Binder edits against restriction endonuclease subunit S

The target is restriction endonuclease subunit S from Metamycoplasmataceae, or possibly one domain of it. Its site combines a largely nonpolar helical stretch near the C terminus with a more polar patch of strands and loops.

Target sequence: MDNLIENYQSQIEKIIKIGDHLLITDSNKKSIIEYVDVLLGGTPSRKHLEYWNGDIKWINSGAITGTPAILKESDFITIDGVKHSATKSANKGDTVLSIIEPSKSKVALILDDNVYFNQSVICFSSKNKLDKGFIFFASRSLIEEIKGYATGAAQQSLNKKMIEKSKIHVPNQKTKIKLNNFFYSIISLEEKIRKLTILKEMLLLKYF

Starting minibinder, 76 residues: MTEEEKRASRRQRKRSMEVLFDSLDDYFDPNSEKAADLTIEERAEKKAELKQLLRDASDDPEAFKKAAKVALSVLL

All structures and binding outcomes here are computed, and none is measured in an experiment. Each mutant is built on and compared with the working design, the best one so far.

True or false: compared with the starting design, Asp22Ser changes binding very little.

Prediction: False; modelled binding improves, and the edit is kept. Asp22, on the binder's first helix, forms a salt bridge with target Lys195, whereas serine only grazes that lysine. The contacts do not explain why giving up a charge pair helps.

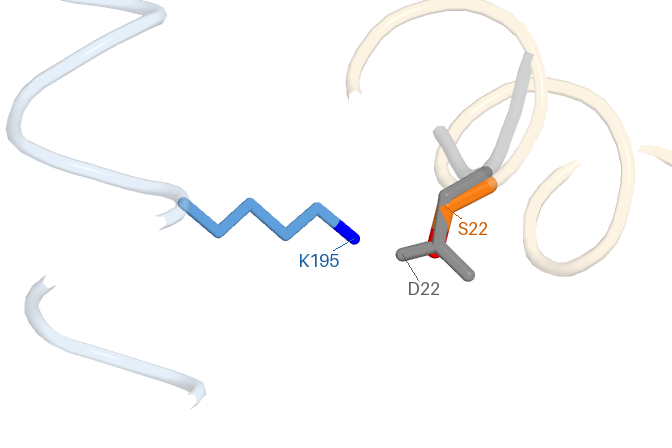
Asp22Ser beside target Lys195, with the old side chain gray, the new one orange and the target's residues blue. Throughout, dashed lines are the polar contacts of just the one model drawn; only those that persist from model to model count as bonds in the text.

In which direction does Val19Ala shift affinity?

Prediction: Downward; expected affinity drops sharply. Binder Val19 nestles against Lys195, Ile198, Leu199 and Met202 on the target helix, and the mutant has no reliable bound arrangement. Alanine is probably too small to fill this nonpolar patch, and valine stays.

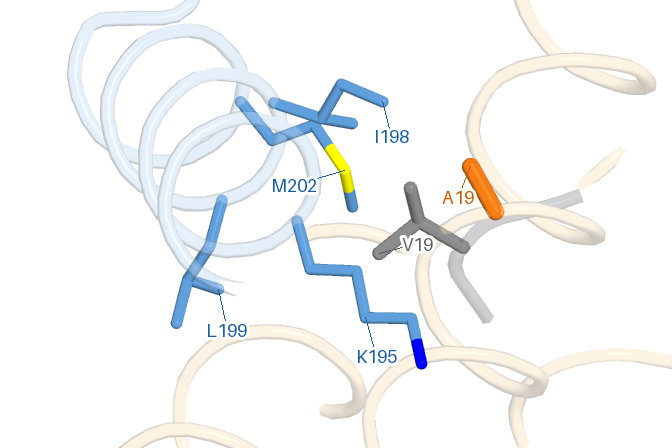
Val19Ala with target Lys195, Ile198, Leu199 and Met202.

May I ask whether Gln12Met is bad news for binding?

Prediction: Yes; computed binding weakens, so the edit is dropped. Binder Gln12 only brushes target Glu201, while methionine rests against both Glu201 and Tyr207. Covering a charged group with a nonpolar side chain may cost more than the added contact returns.

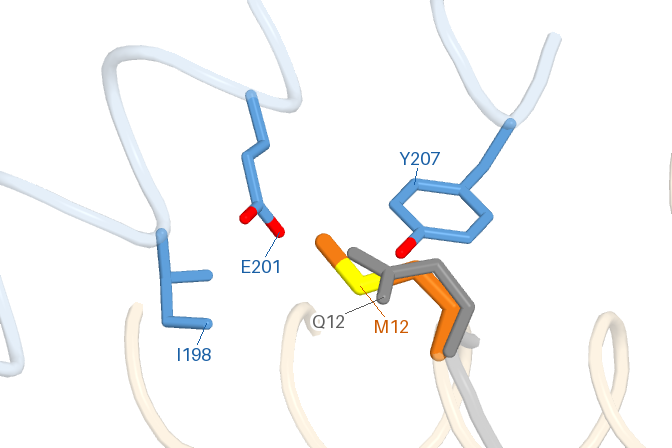
Gln12Met with target Ile198, Glu201 and Tyr207.

Is binding better after Val19Tyr, or not?

Prediction: Not better; it is predicted to be worse, and valine remains. Tyrosine keeps target Ile198 and Met202 but loses Lys195 and Leu199. The binder shifts, and its Arg15 takes over from Lys14 at target Gly54 and Phe76. The larger ring seems hard to accommodate among its present neighbours.

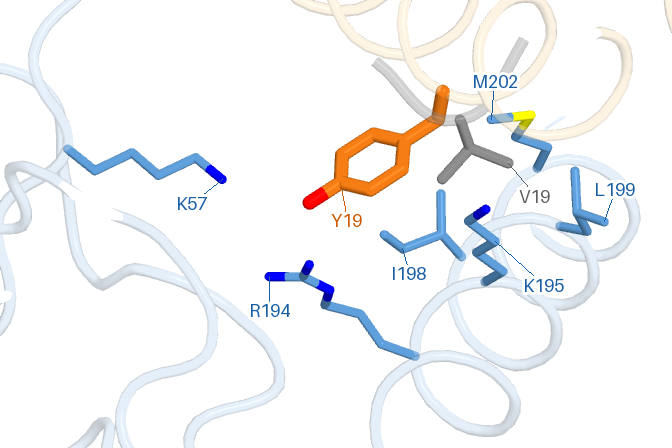
Val19Tyr with target Lys195, Ile198, Leu199 and Met202.

Suppose Arg7Met + Arg15Asn is swapped in. Is that an upgrade?

Prediction: No, a modelled downgrade, which is set aside. Binder Met7 gains contact with target Asn53, but Asn15 gives up arginine's salt bridge to target Glu73. The binder moves, also separating its Glu18 from target Lys57. The lost charge pairs may matter, though neither edit can be blamed alone.

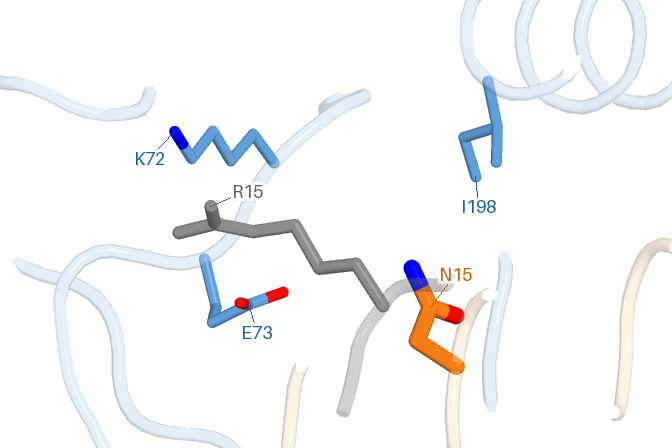
Arg15Asn with target Lys72, Glu73 and Ile198.

True or false: Leu20Ala + Asp26Leu + Leu76Tyr changes binding very little.

Prediction: False; computed binding deteriorates greatly. In the working design, which stands, Leu20 touches target Met202, Asp26 pairs with target Lys195, and Leu76 meets target Leu203. The mutant cannot be placed with confidence, perhaps because nonpolar packing and a salt bridge are disturbed together.

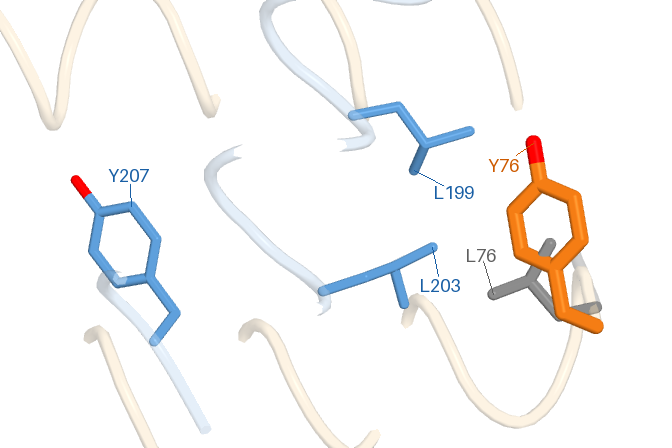
Leu76Tyr with target Leu199, Leu203 and Tyr207.

Which way does Ser16Gln + Val19Ala move affinity?

Prediction: Downward; predicted affinity falls steeply, and the pair is discarded. Binder Ser16 and Val19 both lie against target Met202, and no dependable complex emerges once they are replaced. Val19Ala is already very damaging alone, so this says little about glutamine at position 16.

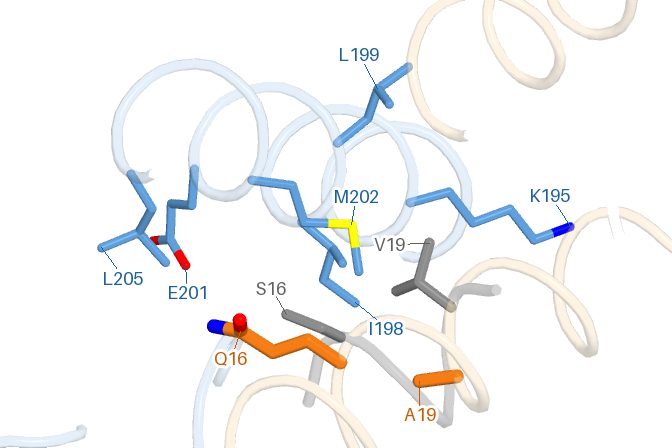
Ser16Gln + Val19Ala with target Lys195, Ile198, Leu199 and Met202.

Is Ser23Ala bad news for binding?

Prediction: Yes; modelled binding is far weaker, with no trustworthy placement, so serine stays. Binder Ser23 makes only glancing contact with target Lys195. Alanine removes its hydroxyl, but so faint a contact does not account for so large a loss.

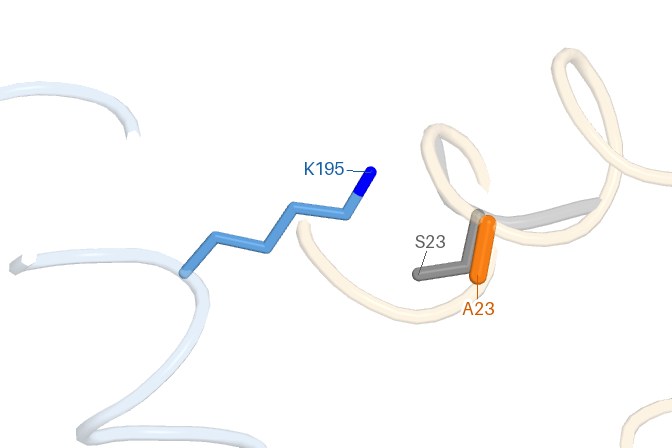
Ser23Ala with target Lys195.

Is binding better after Arg15Tyr + Phe64Glu + Lys65Arg, or not?

Prediction: Not better; it is expected to be worse, and the edits are left behind. On the binder's third helix, Glu64 and Arg65 reach target Phe208, where their predecessors have no lasting contact. However, Tyr15 trades the salt bridge to target Glu73 for packing against Ile198, and the binder shifts, taking its Lys14 away from target Gly54, Asp55 and Phe76. Those losses may outweigh the gains.

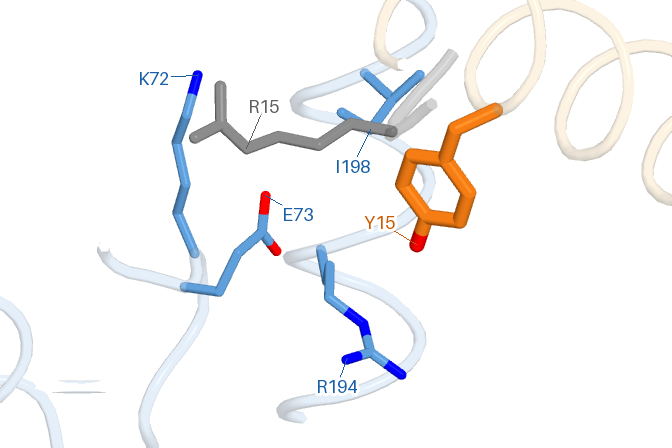
Arg15Tyr with target Lys72, Glu73, Arg194 and Ile198.

Suppose the binder takes Lys65Trp + Leu76Phe. Is that an upgrade?

Prediction: Yes, a computed upgrade, and both edits join the working design. Binder Lys65 has no consistent partner, whereas tryptophan leans on target Met202. At the binder's tip, phenylalanine keeps leucine's contact with target Leu203 and adds Met1 and Leu199. The binder also resettles, with its Ser22 hydrogen bonding to target Lys195. Broad aromatic rings plausibly cover the nonpolar surface better, although the credit cannot be divided.

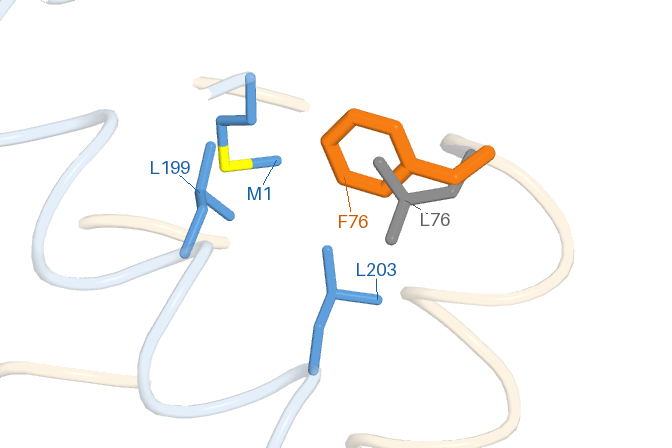
Leu76Phe with target Met1, Leu199 and Leu203, the old binder overlaid on the new pose.

True or false: Arg11Asn + Arg15Asn + Val19Tyr changes binding very little.

Prediction: False; predicted binding improves, and all three are carried forward. Binder Asn11 hydrogen bonds to target Asp75, replacing arginine's bond to the Gly54 backbone, and stays against target Phe76. Asn15 replaces the salt bridge to target Glu73 with a hydrogen bond. Tyr19 keeps valine's contacts with target Ile198, Leu199 and Met202 and adds Lys195. As the binder shifts, its Arg7 pairs with target Asp75, while its Ser22 and Asp26 release target Lys195.

Val19Tyr and Arg15Asn each appear in an earlier, poorer mutant, so context seems to matter. The shorter asparagines or the aromatics at binder positions 65 and 76 may permit a fit that suits tyrosine.

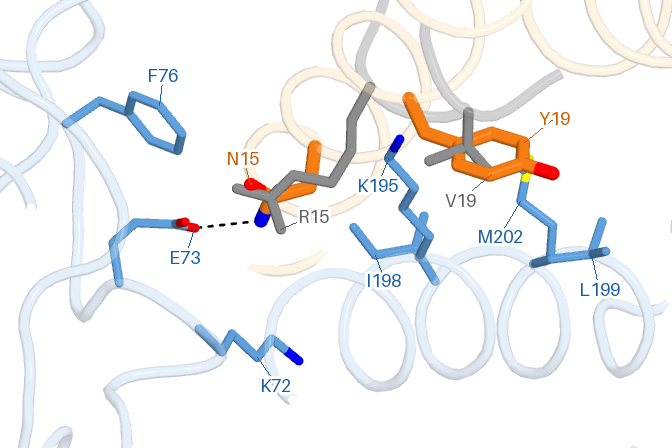
Arg15Asn + Val19Tyr with target Glu73, Lys195, Ile198, Leu199 and Met202.

In which direction does Asn11Arg + Ser16Gly + Thr39Ser shift affinity?

Prediction: Downward; modelled affinity plunges, no convincing complex forms, and the working design holds. Binder Asn11 bonds to target Asp75 and Ser16 touches target Met202, while Thr39 sits in a loop with no regular target contact. Glycine may loosen the first helix, or arginine may no longer fit; this mutant cannot separate the causes.

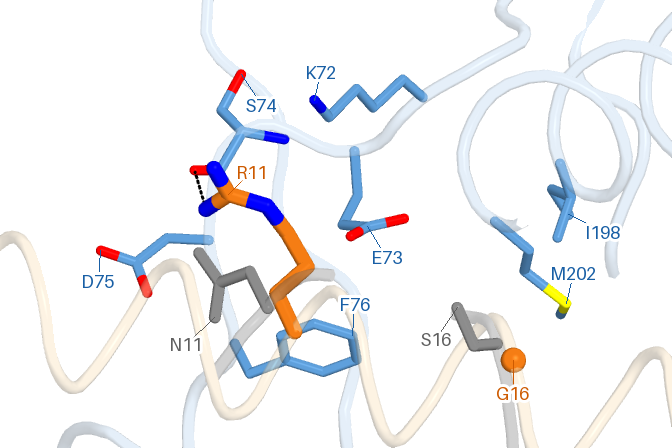
Asn11Arg + Ser16Gly with target Asp75, Phe76 and Met202.

Would Asn15Met + Tyr19Glu be bad news for binding?

Prediction: Yes; expected binding is much weaker, with no reliable fit, and neither edit is kept. Methionine cannot reproduce the hydrogen bond from binder Asn15 to target Glu73, and glutamate would bring a charge to where Tyr19 covers target Ile198, Leu199 and Met202. Either mismatch could be responsible.

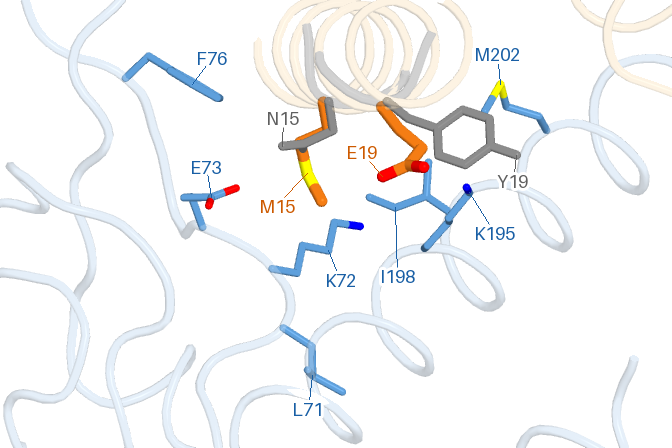
Asn15Met + Tyr19Glu with target Glu73, Lys195, Ile198 and Met202.

Is binding better after Leu20Phe, or not?

Prediction: Not better; it is computed to be far worse, so leucine stays. Binder Leu20 sits against target Met202, and with phenylalanine the binder's placement becomes uncertain. Both are nonpolar, which suggests that the ring's size or shape is the problem.

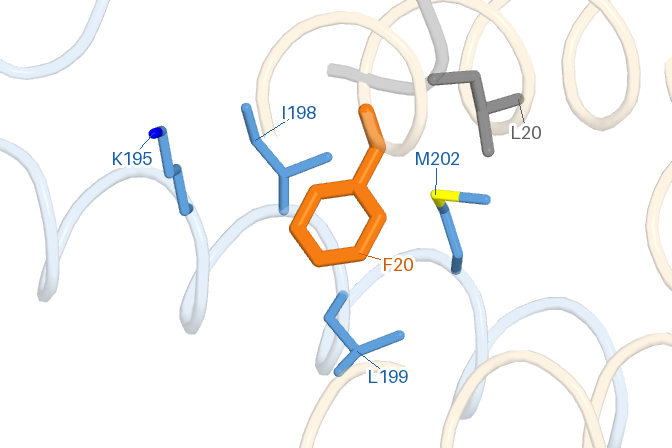
Leu20Phe with target Lys195, Ile198, Leu199 and Met202.

Suppose Asn15Lys is swapped in. Is that an upgrade?

Prediction: No, a large predicted downgrade, and asparagine remains. Lysine might seem a natural partner for target Glu73, to which binder Asn15 hydrogen bonds, yet the mutant finds no credible position. In this version of the interface, a long, positive side chain may crowd the site or be repelled by target Lys57 and Lys72.

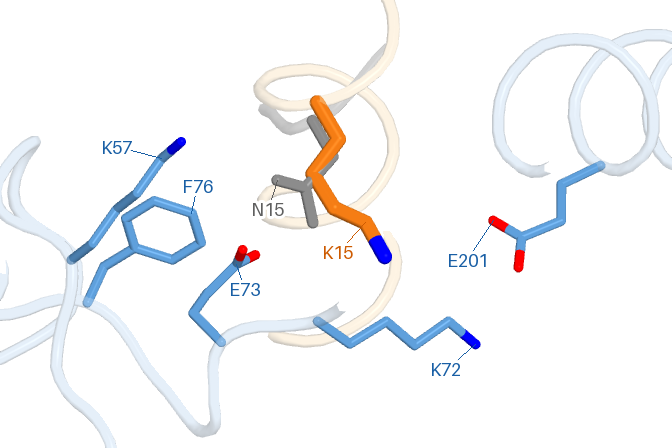
Asn15Lys with target Lys57, Lys72 and Glu73.

True or false: Lys69Leu changes binding very little.

Prediction: True; modelled binding is about the same, and the working design keeps lysine. Binder Lys69 hydrogen bonds to the backbone of target Tyr207 and lies along Phe208. Leucine retains only the packing, so the bond may add little, or the more nonpolar side chain may compensate.

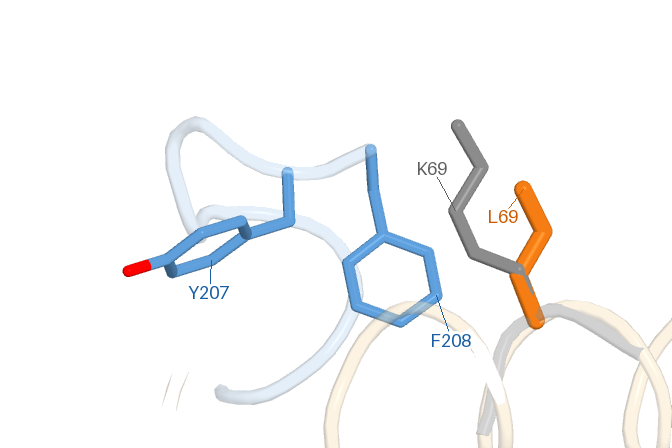
Lys69Leu with target Tyr207 and Phe208.

Which way does Lys14His move affinity?

Prediction: Downward; expected affinity drops, and the edit is not adopted. Like binder Lys14, histidine bonds to the backbone of target Gly54 and touches target Phe76, but it loses the hydrogen bonds to Asn53. Binder Asn11 also switches from target Asp75 to the Ser74 backbone. Histidine probably lacks the reach to engage the loop fully.

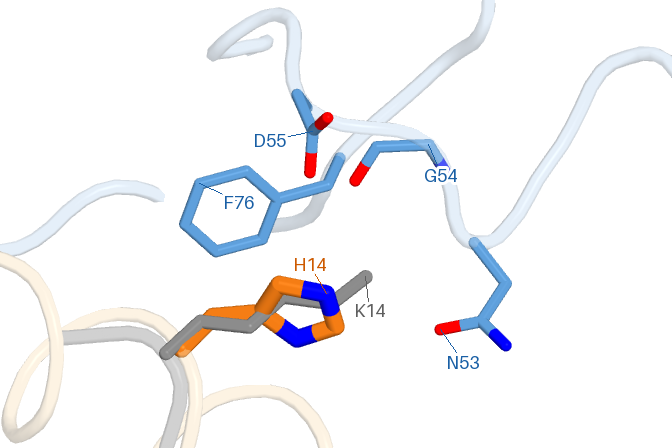
Lys14His with target Asn53, Gly54, Asp55 and Phe76.

May I ask whether Met17Glu + Tyr19Val is bad news for binding?

Prediction: Yes; computed binding weakens, and the working design is unchanged. Binder position 17 has no persistent target contact in either form, and Val19 touches the same residues as tyrosine. Elsewhere, binder Gln12 leaves target Leu205, and Lys14 loses its bonds to the backbone of target Asn53 and Gly54 while pairing with Asp55. Tyrosine may seat the helix better, but an effect of Glu17 cannot be excluded.

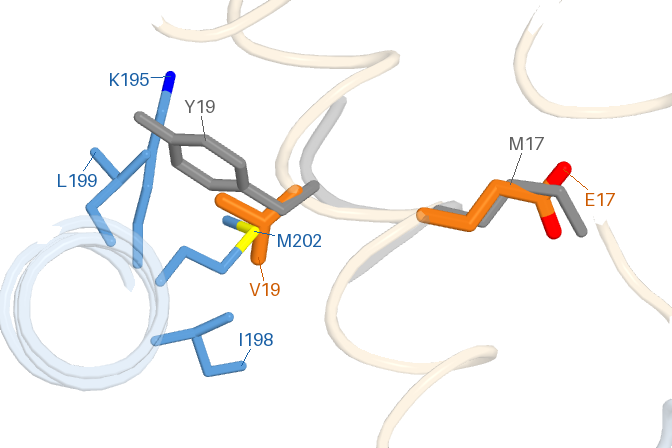
Met17Glu + Tyr19Val with target Lys195, Ile198, Leu199 and Met202.

The best design overall carries Arg11Asn + Arg15Asn + Val19Tyr + Asp22Ser + Lys65Trp + Leu76Phe. It is predicted to bind far better than the start, and its interface is modelled with confidence.

Final sequence: MTEEEKRASRNQRKNSMEYLFSSLDDYFDPNSEKAADLTIEERAEKKAELKQLLRDASDDPEAFWKAAKVALSVLF

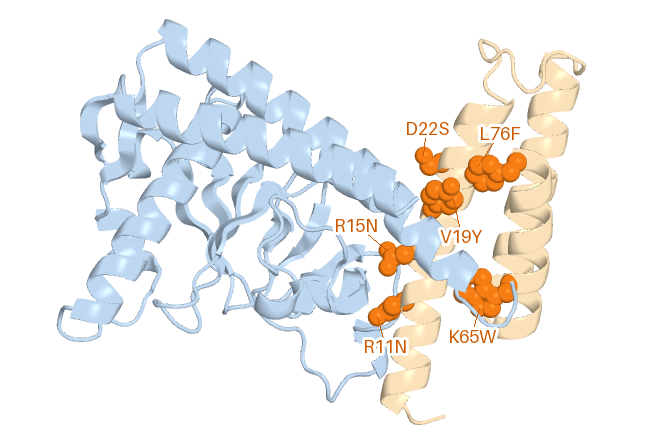
The whole final complex, with the target pale blue, the binder pale orange and side chains that differ from the start as orange spheres.

The predictions favor a binder that covers the target's nonpolar stretch from Ile198 to Phe208. On the first helix, that means leucine at 20 and a substantial, largely nonpolar side chain at 19, where tyrosine does well only alongside the other retained edits. The favored pair of binder Trp65 and Phe76 extends the cover, with tryptophan against target Met202, Leu205, Tyr207 and Phe208, and phenylalanine against target Leu199. Binder position 69 accepts lysine or leucine.

At the polar patch, the predictions favor binder Asn11 and Asn15, in company with Tyr19, bonding to target Asp75 and Glu73, and binder Lys14 reaching target Asn53 and Gly54. They also prefer serine at binder positions 22 and 23. They argue against alanine at 19, phenylalanine at 20, methionine at 12, histidine at 14 and lysine at 15, and, less certainly because other edits accompany them, glutamate at 19 and glycine at 16.